Designing a minibinder against the copper chaperone PCu(A)C

The target was PCu(A)C, a copper chaperone from an unclassified member of the Oceanospirillaceae. Its binding site spanned several strands and neighbouring loops, mixing methionines, prolines and other nonpolar residues with positively charged side chains.

The target sequence, possibly one domain of the protein: MKTKLCLIFSLFCSTYASAGLDIDQGYVRAVPPGKMMSAAFMHLSNNTGQTITLIGGTSPNVKAIEVHNHSMVNGVMKMVRIPGLSIEPGKTVILKPGGLHLMLIGLKRKLNKGESFSFNLQFKNIPAQSIDLPVKSLIAP

The starting minibinder, 76 residues long: NLGLEEEGFEVESFGYSSDDIDIYFYFLYQKKTGKLYTLVQIIRDGKTRFELYPEDSENYTEFTSIEDVKEYLRNQ

A model of the two together, with the target as the first chain:
């Protein structure tokens, strides 16, 4: 009597997201040296079990790092600070040119393409996250 | 929108607005030549000026109208 083991695998869809915030496709824009401000862009994916609220950043090489978005002010499109950017569990928020971005205000040194720029992302409800981003002068088509 | 896409550029931008000043950065790729520029628009006291930087240059050409910027770029 031959007994064949029939393995029925129940696919358990584990709902456990990865243990952190994922930051990818990040860069800082190279700007003319005399302008003393720039922007950082990235994708932020929240793989935690809680809402994460980005409130800005810090660096010894810049006076302030703020979250900015476009807004209509008296019929004119302006780029203004927002106090925080909430990222729901399992969601990705995109910081991109013409949209949400990190504004770097009061650059203390020149940003050269091909170099890296390091800063900390600051959050309302998780520890700061250190990041190191390439400085780019152009987005390829 | 400055109308630079109609002049044959791909455009990427970001800006900063405050009570005193608005500053907009336009990163320009000129499709027919492959040339790269940064255009900085500065708005203060209701007046607009432009600084046009060739790629990697610390030097710029200044303008007070977008039409003068476009004419300059057409002659490059």
């Amino acid at each position: 009597m031959k007994t064949k083991l029939c393995l029925i695998f129940s696919l358990f869809c584990s709902t456990y997201a990865s243990a952190g915030l994922d930051i990818d496709q990040g860069y800082v824009r190279a700007v003319p040296p005399g302008k003393m401000m720039s922007a950082a862009f990235m994708h932020l994916s929240n793989n935690t079990g809680q809402t994460i609220t980005l409130i800005g950043g810090t660096s010894p090489n810049v006076k302030a790092i703020e979250v900015h978005n476009h807004s209509m002010v008296n019929g004119v499109m302006k780029m203004v600070r927002i106090p925080g950017l909430s990222i729901e569990p399992g969601k990705t928020v995109i910081l991109k040119p013409g949209g949400l971005h990190l504004m770097l205000i009061g650059l203390k040194r020149k940003l050269n393409k091909g170099e890296s720029f390091s800063f900390n992302l600051q959050f309302k409800n998780i520890p700061a996250q250190s990041i190191d981003l390439p400085v780019k002068s152009l987005i390829a088509p | 929108n400055l109308g630079l896409e109609e002049e044959g550029f791909e455009v990427e931008s970001f800006g900063y607005s405050s009570d005193d000043i608005d500053i907009y950065f336009y990163f320009l790729y000129q499709k027919k030549t492959g040339k790269l520029y940064t255009l900085v628009q500065i708005i203060r006291d209701g007046k607009t000026r432009f600084e046009l930087y060739p790629e990697d240059s610390e030097n710029y050409t200044e303008f007070t109208s977008i039409e003068d910027v476009k004419e300059y770029l057409r002659n490059q």

Substitutions were made in the binder, each round building on the best design so far and being compared with it. All structures and binding outcomes here came from computer prediction, and none was measured.

Round 1 tried Glu10→Leu, and predicted binding was about the same. On the binder's first strand, Glu10 had no stable partner, and the leucine only grazed target Ile139. A nonpolar side chain probably had little to offer with so little surface to bury. The starting design stayed.

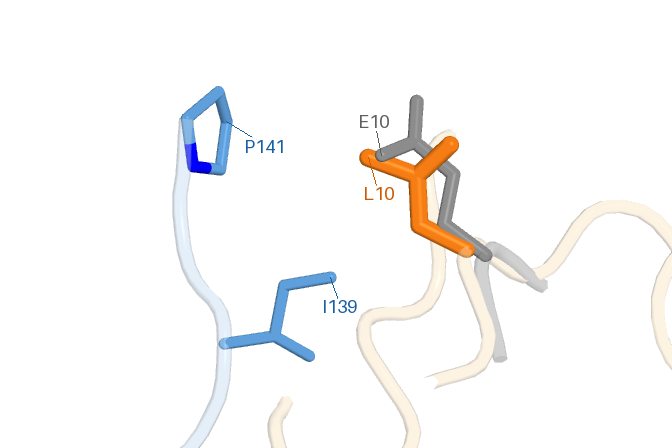
Glu10→Leu near target Ile139 and Pro141, with the old side chain in gray, the new one in orange and target residues in blue. The close-ups each come from a single predicted structure, whose polar contacts are dashed; the description keeps to bonds found in a majority of the models.

Round 2, Glu12→Asp + Phe14→Leu + Tyr29→Phe, ranked far worse. Binder Glu12 had formed a salt bridge with target Arg29, Phe14 had rested against target Arg29, Ser38, Ala39, Phe41 and Met103, and Tyr29 had touched target Pro141. The variant could not be placed reliably. Losing the ring at position 14 was a plausible cause, though the three effects could not be separated.

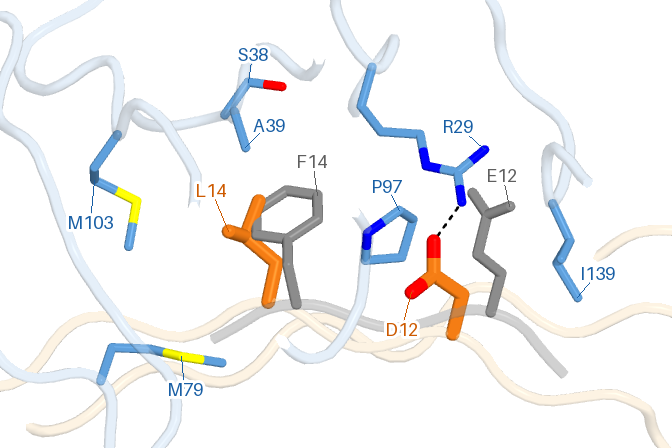
Phe14→Leu and Glu12→Asp, with target Arg29, Ser38, Ala39, Pro97 and Met103.

In round 3, Ser17→Glu + Thr38→Ile + Glu51→Gln left the ranking essentially unchanged and was not kept. Binder position 17 gave up its hydrogen bonds to the backbone of target Met79 and leaned on that residue instead. Ile38 met target Pro32 as the threonine had, while Gln51 replaced a salt bridge to target Lys35 with a hydrogen bond. Packing shifted elsewhere too, and gains and losses may have cancelled.

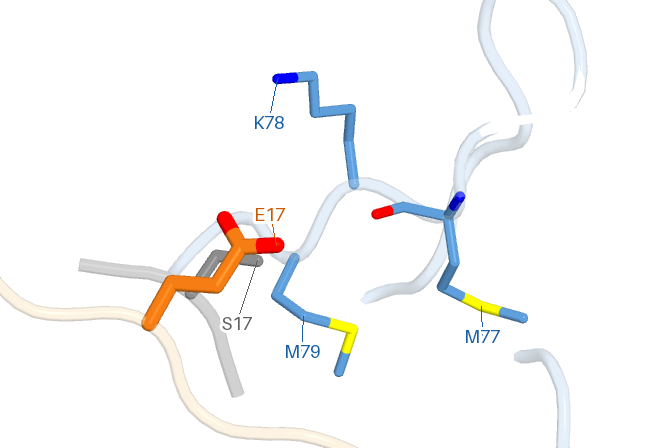
Ser17→Glu beside target Met77, Lys78 and Met79.

Tyr16→Trp, in round 4, weakened predicted binding. The tyrosine, on the first strand, had fitted among target Met37, His68, Met103 and Ile105. Tryptophan kept the nonpolar partners but lost His68, suggesting that the larger ring matched the shape of this patch less well.

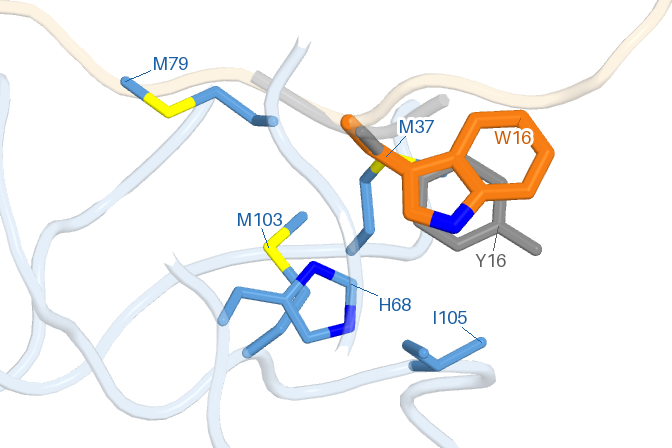
Tyr16→Trp among target Met37, His68, Met103 and Ile105.

Round 5 combined Phe14→Met + Glu51→Asp and scored below the starting design. Binder Met14 still reached target Ser38 and Ala39, but no longer Arg29, Phe41 or Met103. Since binder Asp51 preserved the salt bridge to target Lys35, the likelier cost was a slender, flexible chain covering less than the flat ring had.

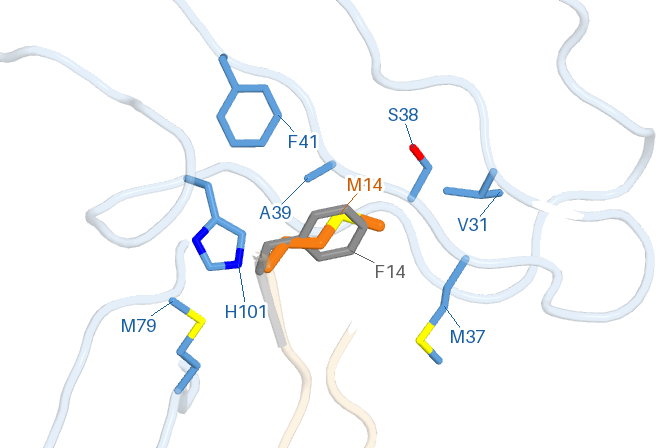
Phe14→Met with target Ser38, Ala39, Phe41 and their neighbours.

Round 6 brought Phe25→Tyr + Val40→Glu and a large predicted loss. On the binder's second strand, Phe25 had lain against target Val31, Lys35 and Met37, and on its third, Val40 had touched the same lysine. No trustworthy arrangement emerged for the variant. Glutamate near lysine can look attractive, but burying a charge or a hydroxyl means stripping away water, which may have cost too much here.

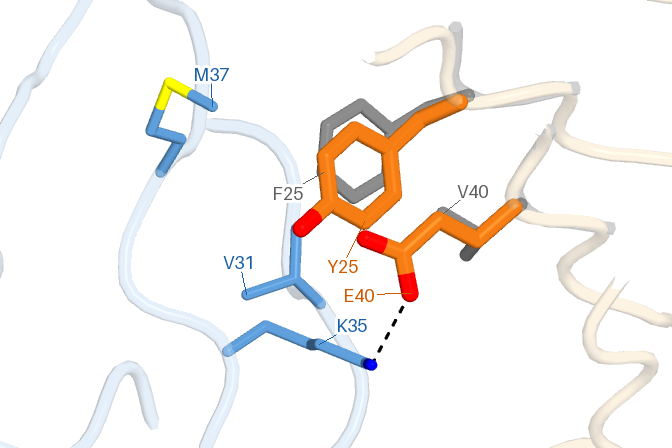
Phe25→Tyr and Val40→Glu near target Val31, Lys35 and Met37.

With Asp22→Leu + Glu55→Leu in round 7, the design ranked worse. Binder Asp22 had made a salt bridge to target Lys78, whereas Leu22 found no lasting partner. In a binder loop, Leu55 only brushed target Lys113, as the glutamate had, and Ser137. Binder Ser17 also lost its backbone pairing with target Met79, so the salt bridge may have helped steady that region.

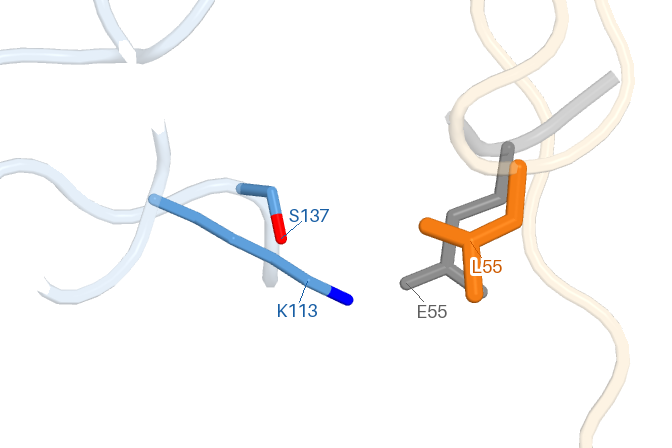
Glu55→Leu near target Lys113 and Ser137.

Round 8 tested Tyr16→Lys + Leu36→Met, and predicted binding was far weaker. Binder Leu36 had sat against target Leu138, but the variant's placement was too uncertain to read new contacts. One likely problem was exchanging a ring for a charge beside the target's nonpolar Met37, Met103 and Ile105.

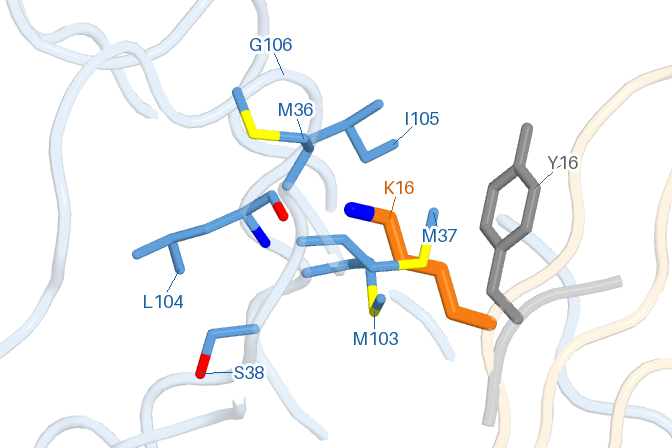
Tyr16→Lys overlaid on the earlier design's pose, with target Met37, Met103 and Ile105.

Tyr16→Arg + Glu51→Met, in round 9, scored far below the starting design and gave no dependable complex. It put a positive charge at the same largely nonpolar patch and removed the acid that had paired with target Lys35. Either change could have contributed.

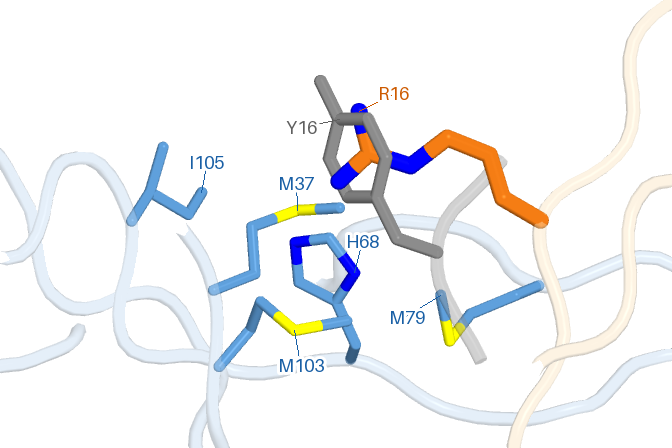
Tyr16→Arg among target Met37, His68, Met103 and Ile105.

Round 10 tried Ser13→Phe, and predicted binding was stronger. The serine, on the first strand, had made a backbone hydrogen bond with target Gly98. Phenylalanine kept that bond and added packing against target Met79 and Gly98. Aromatic rings sit well against methionine, which probably explained the gain, even though binder Ser17 lost its backbone pairing with Met79. This became the best design so far.

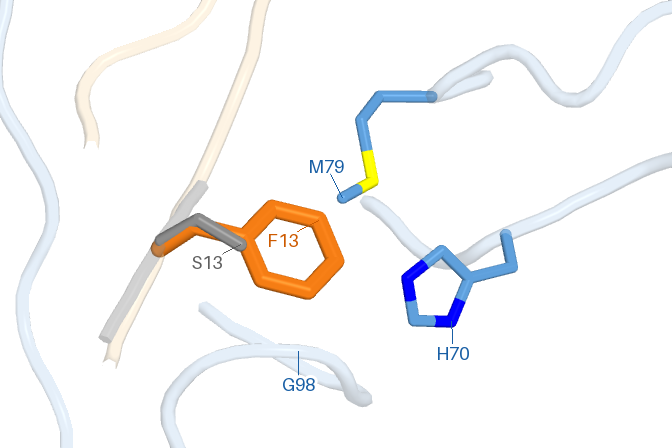
Ser13→Phe beside target His70, Met79 and Gly98.

Phe27→Thr made little difference to the ranking in round 11 and was set aside. On the binder's second strand, the ring's packing against target Arg29 gave way to a hydrogen bond from the threonine. Binder Glu12 lost its salt bridge to that arginine and some packing disappeared elsewhere, so the exchange seemed roughly even.

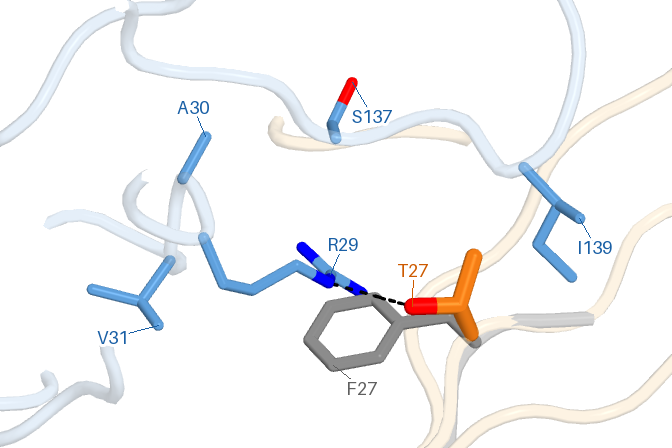
Phe27→Thr near target Arg29, Val31 and Ile139.

Round 12, Ser57→Ala, scored about level with the best design so far, which stayed in place. Neither residue at this binder loop position held a steady contact with the target. Neighbouring Asp56 lost its contact with target Lys113 at no evident cost.

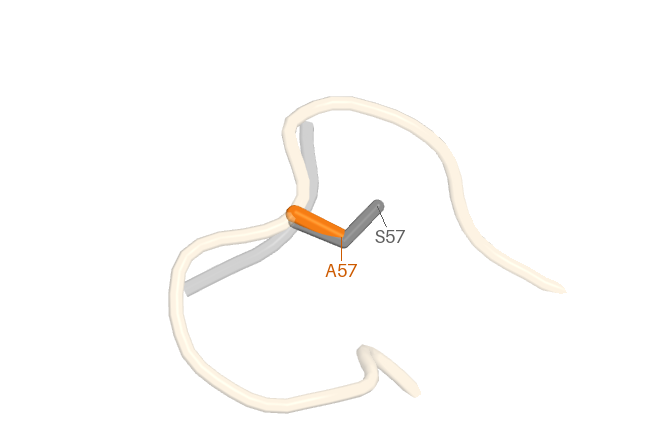
Ser57→Ala, with no target residue close enough to be drawn.

In round 13, Phe14→Leu alone produced a predicted loss. Leucine retained target Ser38, Ala39 and Met103 but let go of Arg29, Val31 and Phe41. Next door, binder Phe13 lost its packing and backbone bond with target Gly98. The ring at position 14 therefore appeared both to fill its own site and to help seat the strand.

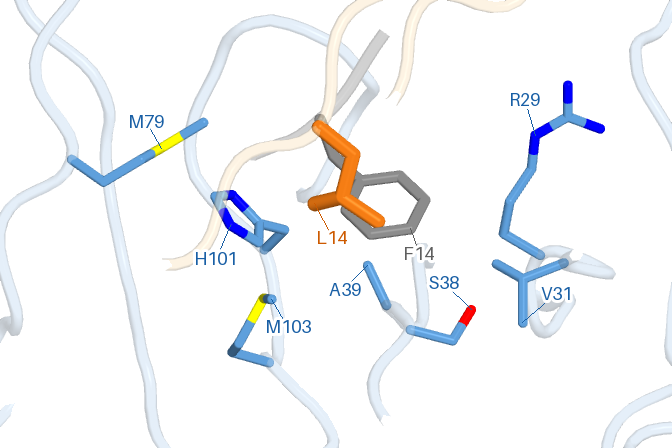
Phe14→Leu among target Arg29, Val31, Ser38, Ala39 and Met103.

Round 14 paired Phe27→Thr + Tyr53→Trp, which ranked better, and both were carried forward. Binder Thr27 hydrogen-bonded to target Arg29 and touched Ile139. Binder Thr38 also bonded to that arginine, while Glu12 lost its salt bridge to it. On the fourth strand, Trp53 covered target Pro32 and Pro33, where tyrosine had reached only Pro32. Prolines stack well on broad aromatic rings, and since Thr27 alone had been neutral, the gain probably came from the tryptophan or from the two together.

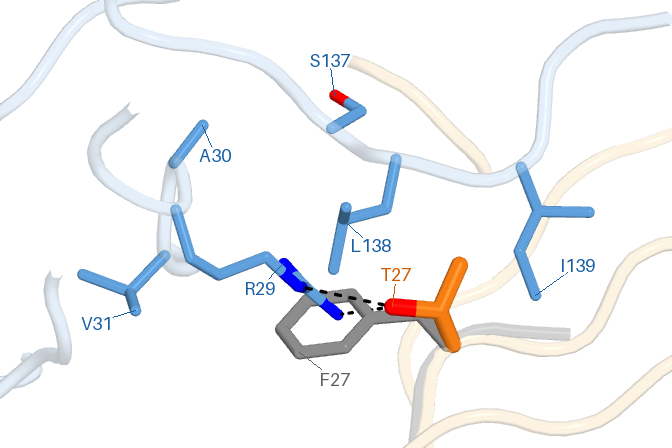
Phe27→Thr with target Arg29, Leu138 and Ile139.

Phe14→Arg, in round 15, made predicted binding far weaker. The ring's broad contact with target Arg29, Ser38, Ala39, Phe41 and Met103 gave way to a complex that could not be modelled with confidence. A positive charge was presumably unwelcome in a packed site beside the target's own arginine.

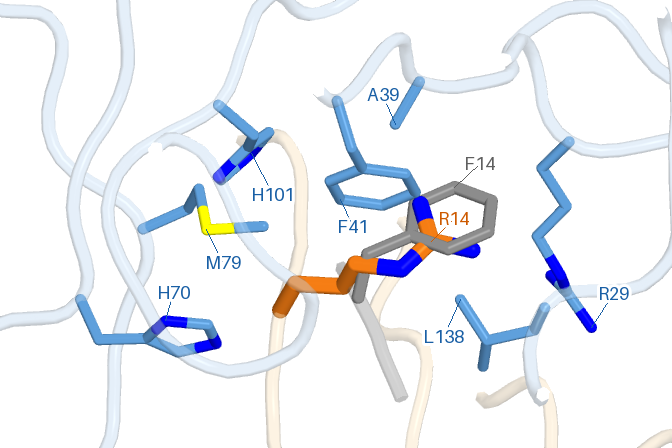
Phe14→Arg near target Arg29, Ala39, Phe41 and His101.

Round 16 introduced Glu12→Ile + Phe13→Asp and ranked far worse. Binder Glu12 had been resting on target Pro97 and Ile139, and Phe13 on target Met79 and Gly98. The variant's contacts were unresolved. Replacing the ring beside the methionine with a small acid was a likely liability, although the isoleucine may have shared the blame.

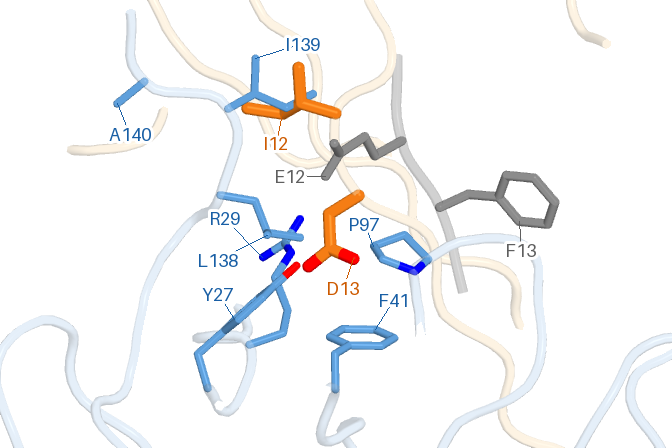
Glu12→Ile and Phe13→Asp overlaid on the earlier design's pose, with target Arg29, Phe41, Pro97 and Ile139.

In round 17, Glu12→Asp + Val40→Ile + Ser57→Ala gave a predicted gain, and all three were kept. Binder Asp12 touched target Pro97 and Ile139 as before, and position 57 still only skimmed target Pro33. Binder Ile40 kept the valine's contact with target Lys35 and added Pro32. Nearby, binder Trp53 gained target Lys35, while Phe25 lost target Pro32. Fuller packing by isoleucine was a reasonable explanation, but that substitution was never tested alone.

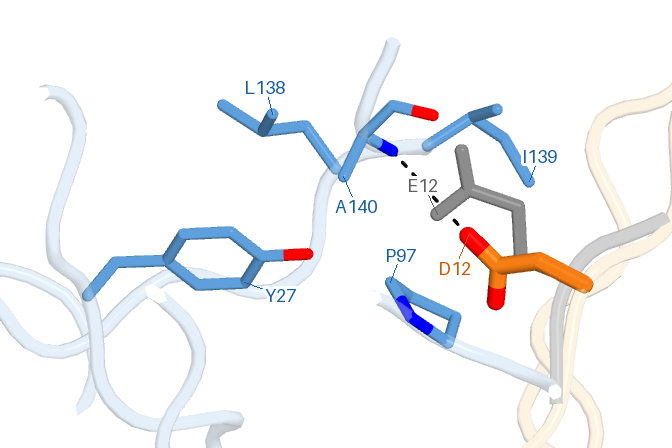
Glu12→Asp near target Tyr27, Pro97 and Ile139.

Round 18, Ser17→Val + Tyr29→Val + Ile40→Arg, scored far below the best design so far. Binder Ser17 had hydrogen-bonded to the backbone of target Met79, Tyr29 had hardly reached target Ile139, and Ile40 had nestled against target Pro32 and Lys35. With no reliable placement for the variant, the cause stayed uncertain. The missing serine hydroxyl and a positive charge beside the target lysine were both candidates.

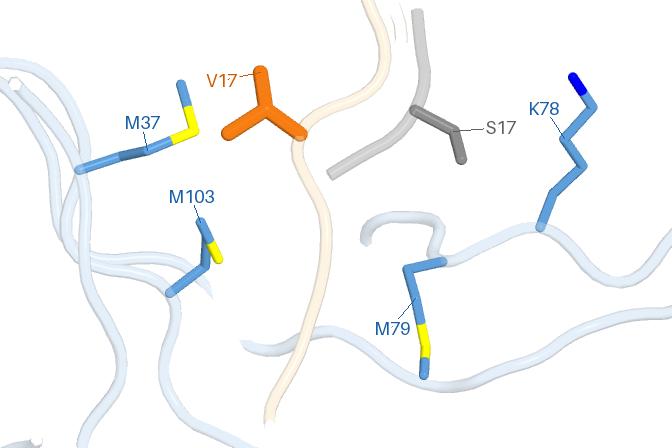
Ser17→Val overlaid on the earlier design's pose, with target Met37, Lys78, Met79 and Met103.

The best design overall came from round 17 and carried Glu12→Asp + Ser13→Phe + Phe27→Thr + Val40→Ile + Tyr53→Trp + Ser57→Ala. It ranked far better than the start, and its interface was predicted with confidence.

Its sequence: NLGLEEEGFEVDFFGYSSDDIDIYFYTLYQKKTGKLYTLIQIIRDGKTRFELWPEDAENYTEFTSIEDVKEYLRNQ

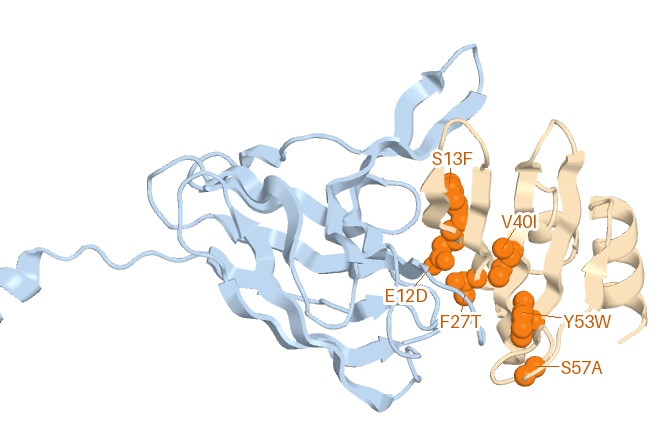
The whole final complex, with the target in pale blue, the binder in pale orange and side chains that differ from the start as orange spheres.

For this target, the predictions favored a first strand rich in aromatic residues: Phe13 against target Met79, Phe14 on the patch around target Ala39 and Phe41, and Tyr16 among target Met37, His68 and Ile105. Backbone hydrogen bonds from binder positions 13 and 17 to target Gly98 and Met79 accompanied this packing. Around the target loop from Val31 to Lys35, they favored nonpolar cover from binder Phe25, Ile40 and Trp53.

Polar binder residues met the target's positive charges. Thr27 and Thr38 hydrogen-bonded to target Arg29, although phenylalanine at 27 did about as well in a direct comparison. Binder Asp22 and Glu51 paired with target Lys78 and Lys35, and acidic binder loop residues with target Lys110 and Lys113.

The predictions argued most directly against giving up the ring at binder position 14 or enlarging the one at 16. Less directly, since other substitutions came along, they discouraged charges at positions 13, 16 and 40, a hydroxyl on the ring at 25, and removal of the acid at 22. Overall, they favored closely fitted rings and nonpolar side chains on the target's methionines and prolines, with acids placed to reach the surrounding lysines without intruding on that packing.